# Designing a minibinder for a GrpB family protein from Halioglobus

Target sequence: MQLYQSSDFTDAADVAQQRIAVLLPDAVVEEIGATSIPGALTKGDVDIFVGVSEASFELSVNVLCSNGFAPKVDTLQTDELRMLESDDKNMDLACQVVVLGSRYDFFREFRDRLIADPSLVEAYNEVKLGHIHLPHKDYRDAKAEFIERVLYSS

Starting binder sequence: SDEDERVYERALKNPRLGRAIARVFAQAKREGWKFPRLLAELRRALQREGMSEADIRRVERFLAPVHADNREVMANHLGDRSTPEQRRQ

Co-folded model of the target and the binder:
């Protein structure tokens, strides 16, 4: 696995965000994940947060699935969270469809805390670089531990 | 299970138990407790309020899967998403 600078994906992420916002004008549509954080290292996968009401959740998923997205196999799916992967072969793009106010509504908070604190970006990058040569499970676990500390420590 | 969740939800609605739970979660957030410590402190608080050992175990069985789901989202949904092949490792 290789890591890239988040800035390499800015234009692709902006285009993806606009495409999705047009499809769901009432949703909160924002870039999230490492590509949205200046100075962060990323695998190059672009993630778009799609925040919706509980009442509109399944309709919003259906709109996206009618427009080039599909539920990603082997991912957590609930009535408040759905990851949808794009069929675009030239970009690793997913929507993270989240019920606003649900227990999954923390993607933007993580992004914002790292944007506000460059030392956290440096620490995040160090976690990734320190685990990139290990089994992917160890990489995932270390990343999740860091994210949990950021979100739930003051 | 549905039963585990119902026990937890009844505890939240009980004035004494609900306040005890709320205080533990608030302290955990302020002090940055990891989940095992949160559970240990929650157990102690529920014991002090007289909740049965069986009901405390139900609360613990409900909360552990919730925490596991949140960790999976942190690991796989917040960028650097795993391929199906990587998840099988």
């Amino acid at each position: 696995m290789q890591l890239y600078q988040s800035s390499d994906f800015t234009d692709a992420a902006d285009v993806a965000q606009q495409r999705i916002a047009v499809l769901l004008p009432d949703a909160v549509v924002e870039e999230i994940g490492a590509t949205s954080i200046p100075g962060a290292l990323t695998k190059g996968d672009v993630d778009i947060f799609v925040g919706v009401s509980e009442a509109s959740f399944e309709l919003s998923v259906n709109v996206l699935c009618s427009n080039g997205f599909a539920p990603k196999v082997d991912t957590l799916q609930t009535d408040e969270l759905r990851m949808l992967e794009s069929d675009d072969k030239n970009m690793d793009l997913a929507c993270q469809v989240v019920v606003l106010g649900s227990r999954y509504d923390f993607f933007r908070e993580f992004r914002d805390r790292l944007i506000a604190d460059p030392s956290l970006v440096e620490a995040y990058n160090e976690v990734k670089l320190g685990h990139i040569h290990l089994p992917h499970k160890d990489y995932r676990d270390a990343k999740a531990e860091f994210i949990e500390r950021v979100l739930y420590s003051s | 299970s549905d039963e585990d969740e119902r026990v937890y939800e009844r505890a939240l609605k009980n004035p004494r138990l609900g306040r005890a739970i709320a205080r533990v979660f608030a302290q955990a957030k302020r002090e940055g407790w990891k989940f095992p410590r949160l559970l240990a402190e929650l157990r102690r608080a529920l014991q002090r309020e007289g909740m049965s050992e069986a009901d405390i175990r139900r609360v613990e069985r409900f909360l552990a899967p919730v925490h596991a789901d949140n960790r999976e989202v942190m690991a796989n949904h917040l960028g650097d998403r795993s391929t199906p092949e990587q998840r099988r490792q």

All structures and outcomes here are computed predictions, untested by experiment.

## 1. Positions 30 and 75

What happens with R to S at binder position 30, in helix 2, and A to N at position 75, in helix 4?

Prediction: The pair is predicted to weaken binding. In the parent, the best design so far, R30 makes a backbone hydrogen bond to target S154, and A75 touches target R140 and K143. The variant cannot be placed reliably, so the cause is unclear.

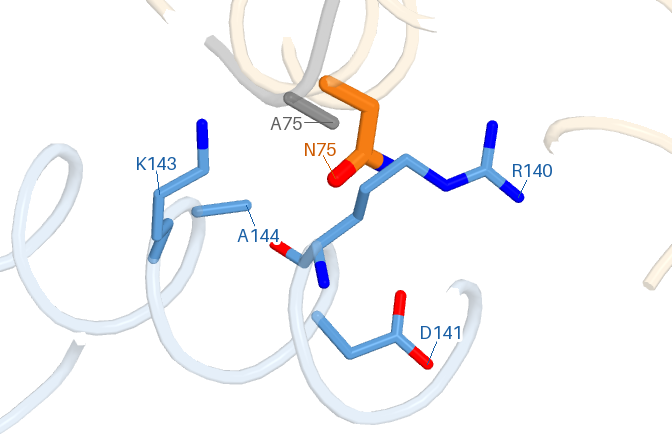
A to N at position 75 near target R140 and K143, with the old side chain gray, the new orange and the target blue. Only one of the repeated predictions is pictured each time, with dashes for its possible hydrogen bonds; the text goes by what most predictions agree on, which may be fewer bonds.

## 2. Position 81

How does R to K at loop position 81 fare?

Prediction: It is predicted to diminish binding. Binder R81 forms salt bridges with target D45, D47 and D92, plus hydrogen bonds to the target's backbone. Lysine keeps the charge, yet the pose becomes uncertain, suggesting that arginine's broad, multi-donor tip matters.

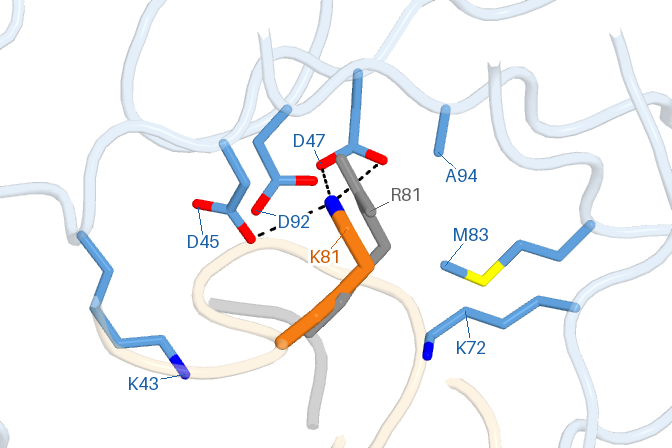
R to K at position 81, with target D45, D47 and D92.

## 3. Positions 80 and 87

What about D to L at loop position 80 with R to K at position 87, in helix 5?

Prediction: Binding is predicted to weaken greatly. Binder D80 pairs with target K128 and hydrogen-bonds to Y139, while binder R87 touches target D74. No dependable pose emerges. Leucine cannot make aspartate's polar contacts, a plausible but unisolated cause.

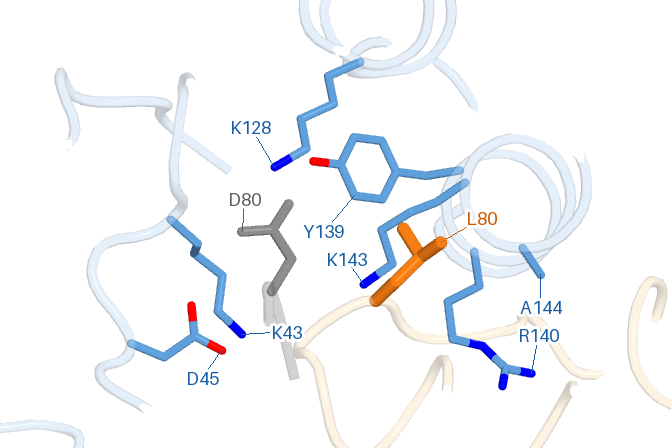
D to L at position 80, overlaid on the parent's pose near target K43, K128 and Y139.

## 4. Positions 70 and 79

What follows from N to G at position 70, in helix 4, and G to R at loop position 79?

Prediction: These are predicted to diminish binding sharply. Binder N70 only grazes the target, while G79 makes a backbone hydrogen bond to target K143. The variant's placement is uncertain; glycine may loosen the helix, or arginine may crowd the loop.

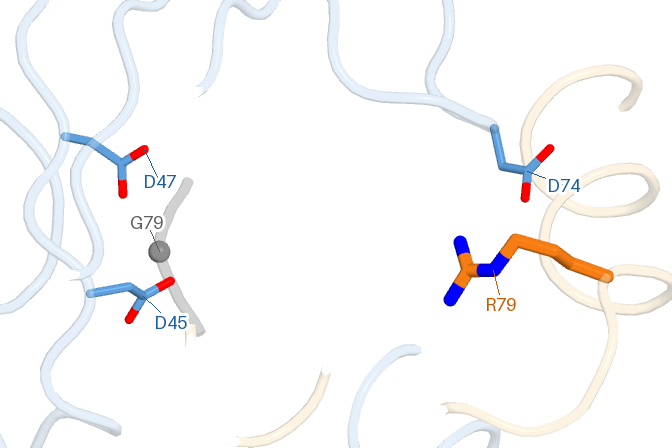
G to R at position 79, overlaid on the parent's pose near target D45, D47 and D74.

## 5. Positions 66 and 72

How does helix 4 respond to V to N at position 66 and E to K at position 72?

Prediction: The variant is predicted to weaken binding markedly. Binder V66 rests against target R103, and binder E72 pairs with target R140. Lost packing or charge repulsion could be responsible, but no trustworthy pose tells them apart.

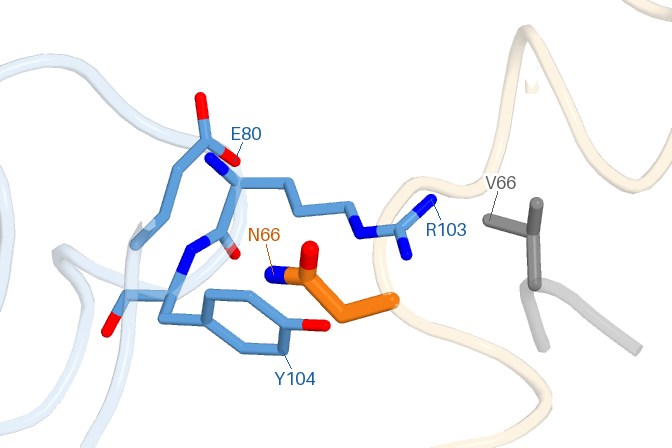
V to N at position 66, overlaid on the parent's pose near target R103 and Y104.

## 6. Positions 67 and 81

What do H to E at position 67, in helix 4, and R to D at position 81 do?

Prediction: Together they are predicted to diminish binding. Binder H67 hydrogen-bonds to target E148, and R81 sits among target aspartates. Both mutations would set acid against acid, which may explain the unresolved pose.

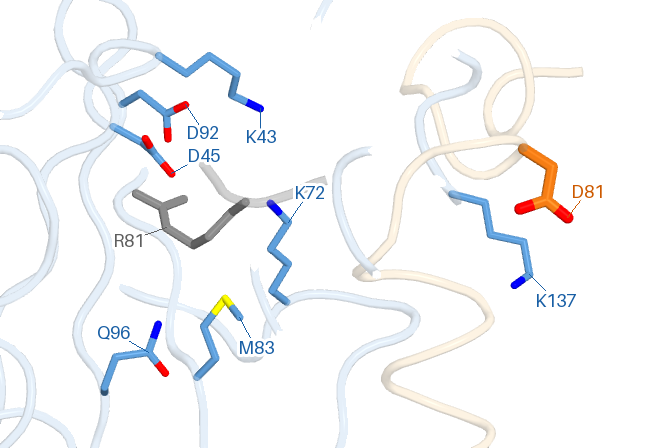
R to D at position 81, overlaid on the parent's pose near target D45 and D92.

## 7. Positions 78 and 81

What if the loop takes L to R at position 78 and R to F at position 81?

Prediction: This is predicted to weaken binding severely. Binder L78 nestles against target F106, F107 and I147. The variant lacks a reliable pose, perhaps because it offers charge to an oily patch and an uncharged ring to an acidic one.

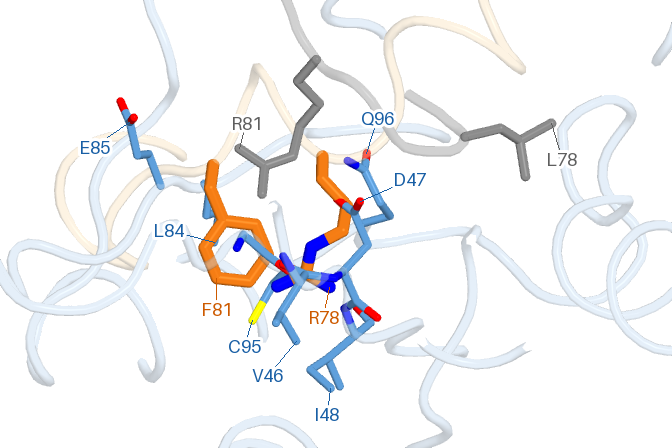
L to R at position 78 and R to F at position 81, overlaid on the parent's pose near target D47, E85 and Q96.

## 8. Positions 75 and 77

How do A to D at position 75 and H to T at loop position 77 fare?

Prediction: They are predicted to diminish binding greatly. Binder A75 lies against target R140, while H77 contacts target L81, M83 and F107 and hydrogen-bonds to Q96. Threonine may be too short for both jobs, though the pose is uncertain and aspartate could also contribute.

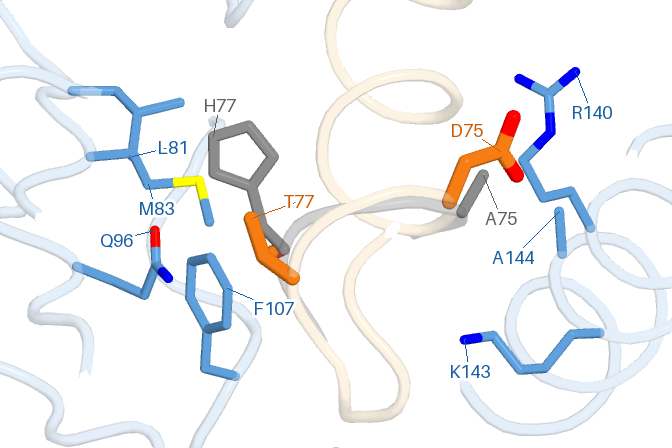
A to D at position 75 and H to T at position 77, with target Q96, F107 and R140.

## 9. Positions 37 and 86

What comes of R to E at position 37, in helix 3, and Q to E at position 86, in helix 5?

Prediction: The pair is predicted to strengthen binding. Position 37 makes no lasting target contact either way. Binder E86 keeps glutamine's packing against target H136, adding a salt bridge with K43 and a backbone hydrogen bond to R140. An acid plausibly suits these basic neighbors, although its effect is not isolated. This variant becomes the parent.

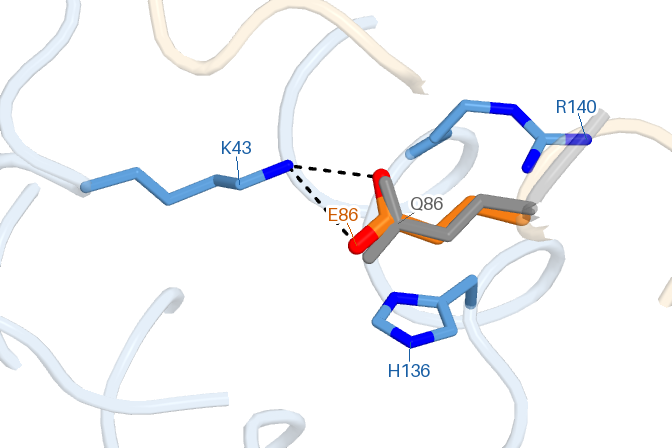
Q to E at position 86, with target K43, H136 and R140.

## 10. Positions 70 and 75

What happens with N to L at position 70 and A to G at position 75?

Prediction: These are predicted to boost binding. Binder L70 settles against target R103 and Y104, which asparagine only brushed, probably covering their nonpolar portions better. G75 keeps the backbone hydrogen bond to target K143, while binder N76 takes over the packing against target R140. Either mutation may contribute, and both carry forward.

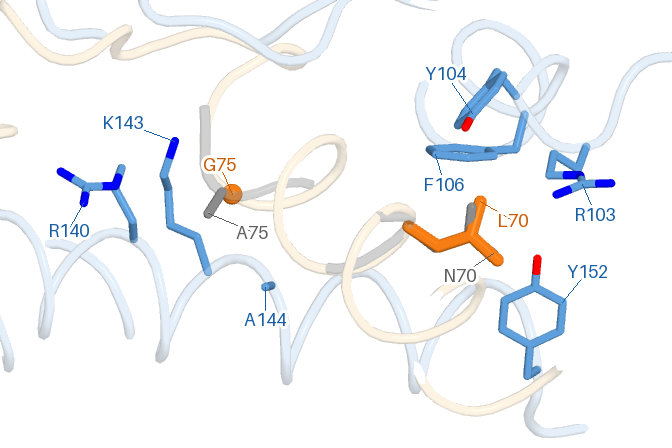
N to L at position 70 and A to G at position 75, with target R103, Y104, R140 and K143.

## 11. Positions 78 and 89

What about two loop mutations, L to D at position 78 and Q to I at position 89?

Prediction: Binding is predicted to weaken substantially. Binder D78 leaves leucine's patch of target F106, F107, F110 and I147, bonding instead with Y124 and K128, close to the like-charged D47. Position 89 loses only faint contacts. The new polar bonds probably cannot repay the lost hydrophobic packing.

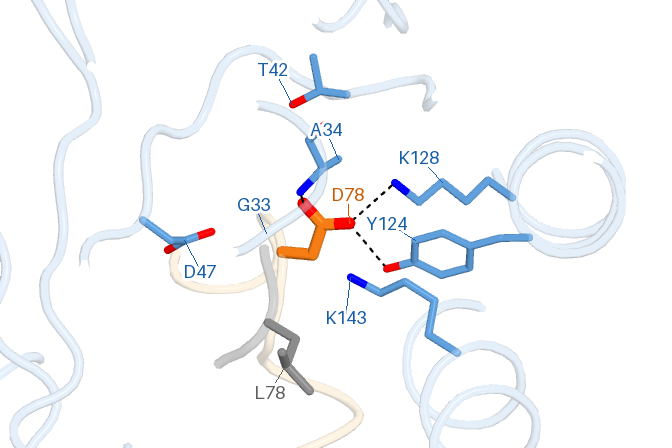
L to D at position 78, with target D47, Y124 and K128.

## 12. Position 70

How does L to V at position 70 compare?

Prediction: Valine is predicted to diminish binding. It keeps target R103 but trades Y104 for F106, and neighboring binder R71 loses its bonds to target D141 and E145. Leucine's longer reach and greater preference for helices may explain the difference.

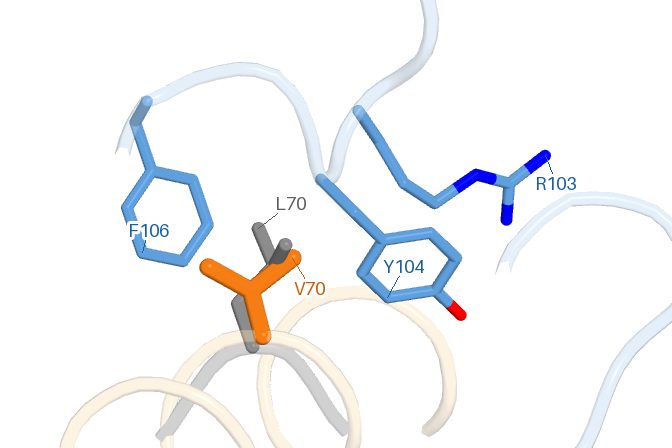
L to V at position 70, with target R103, Y104 and F106.

## 13. Positions 62 and 75

What do F to Y at position 62 and G to K at position 75, both in helix 4, bring?

Prediction: They are predicted to weaken binding greatly. Binder Y62 turns a glancing contact with target R103 into a hydrogen bond, and K75 adds packing and a salt bridge with target D141. However, binder R71 and V73 lose contacts. Bulk at position 75 may disturb the helix's seating, consistent with the asparagine and aspartate variants, though none isolates it.

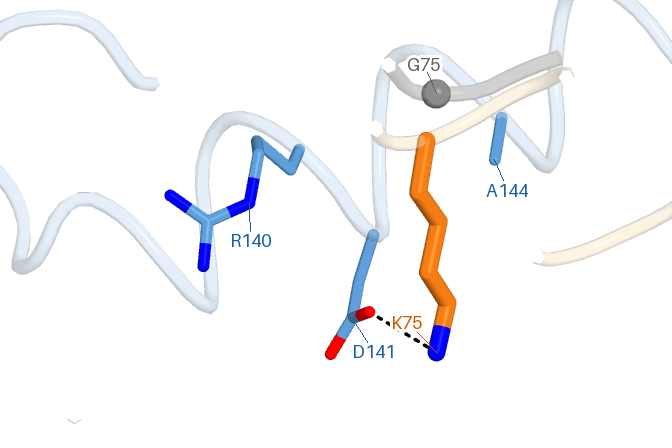
G to K at position 75, with target R140, D141 and A144.

## 14. Positions 76 and 77

What results from N to Q at position 76, ending helix 4, and H to W at position 77?

Prediction: The pair is predicted to diminish binding steeply. Binder N76 leans on target R140, and H77 bonds to target Q96. With the pose in doubt, one can only suspect that tryptophan overfills histidine's site.

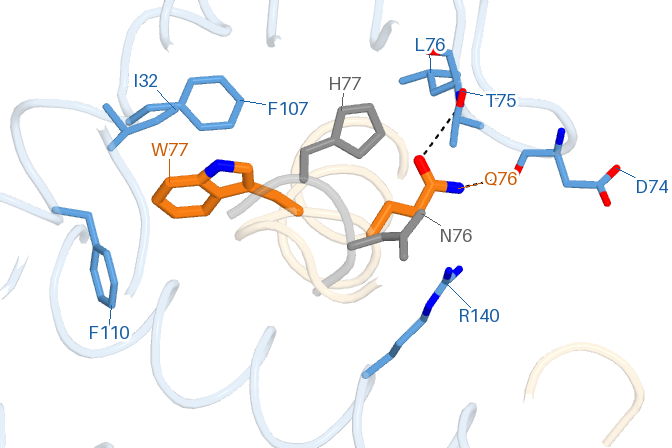
N to Q at position 76 and H to W at position 77, with target L76, F107 and R140.

## 15. Position 87

What does R to S at position 87 do?

Prediction: It is predicted to leave binding about the same. Serine gives up arginine's contacts with target D74 but also removes a positive charge near target R140, so the effects may cancel. The parent is kept.

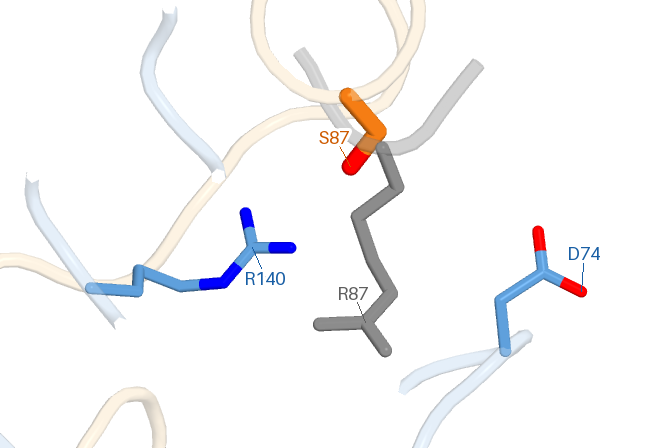
R to S at position 87, with target D74 and R140.

## 16. Position 65

How does P to N at position 65, in helix 4, fare?

Prediction: This mutation is predicted to strengthen binding. Neither residue holds a target contact, so contacts do not explain it. Removing proline may let the helix form more regularly. The variant becomes the parent.

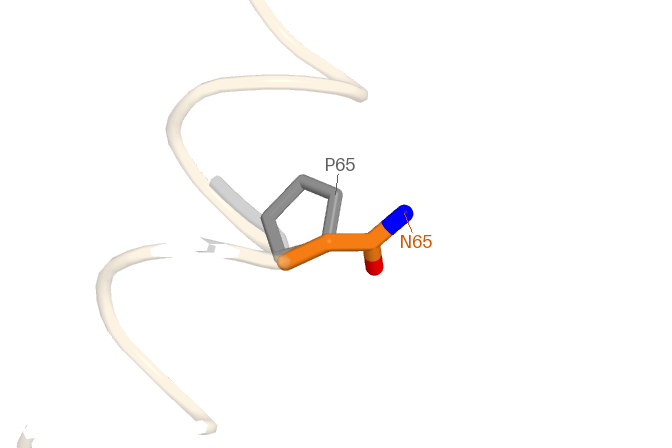
P to N at position 65, with no target residue close enough to draw.

## 17. Position 86

What happens with E to D at position 86?

Prediction: Aspartate is predicted to weaken binding. It hydrogen-bonds to target H136 but loses the salt bridge with K43, and binder R81 loses its bridge with target E85. The shorter side chain may fit less well or support the helix less.

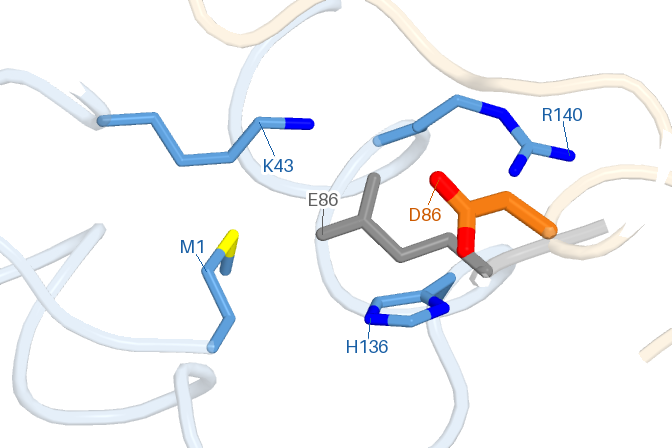
E to D at position 86, with target K43, H136 and R140.

## 18. Positions 34 and 86

What if K to D at loop position 34 accompanies E to D at position 86?

Prediction: This combination is predicted to diminish binding. Binder position 34 loses its salt bridge with target E145. Here D86 does reach target K43, so that bridge may not be the whole explanation; binder R81 again loses target E85.

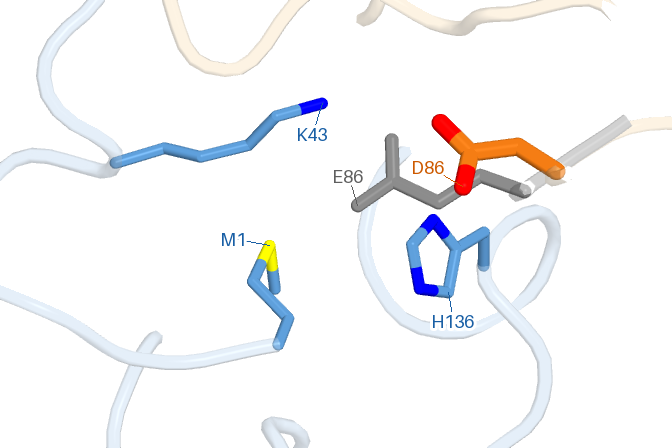
E to D at position 86, with target K43 and H136.

## What this target wants from a binder

The best design is variant 16, predicted to bind far more strongly than the start. It carries E37, N65, L70, G75 and E86.

Final binder sequence: SDEDERVYERALKNPRLGRAIARVFAQAKREGWKFPELLAELRRALQREGMSEADIRRVERFLANVHADLREVMGNHLGDRSTPEERRQ

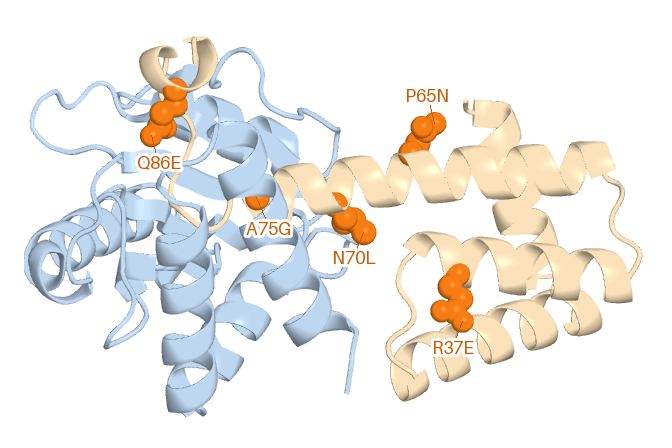
The final complex, with the target pale blue, the binder pale orange and mutated side chains as orange spheres.

The predictions favor nonpolar side chains at binder positions 70, 73, 74 and 78, covering the target surface around Y104, F106 and F107, with leucine preferred to valine at 70. In the binder's loop, they favor H77 beside target Q96, D80 beside target K128 and K143, and especially R81 among target D45, D47 and D92, where even lysine falls short. Binder R71 pairs with target E145 and E148, and glutamate is preferred to aspartate at binder position 86, near target K43 and H136.

The predictions also favor avoiding proline at binder position 65 and, more tentatively because these mutations came in pairs, bulk at 75 and 79, charge at 78, and acids facing the target's acidic patches.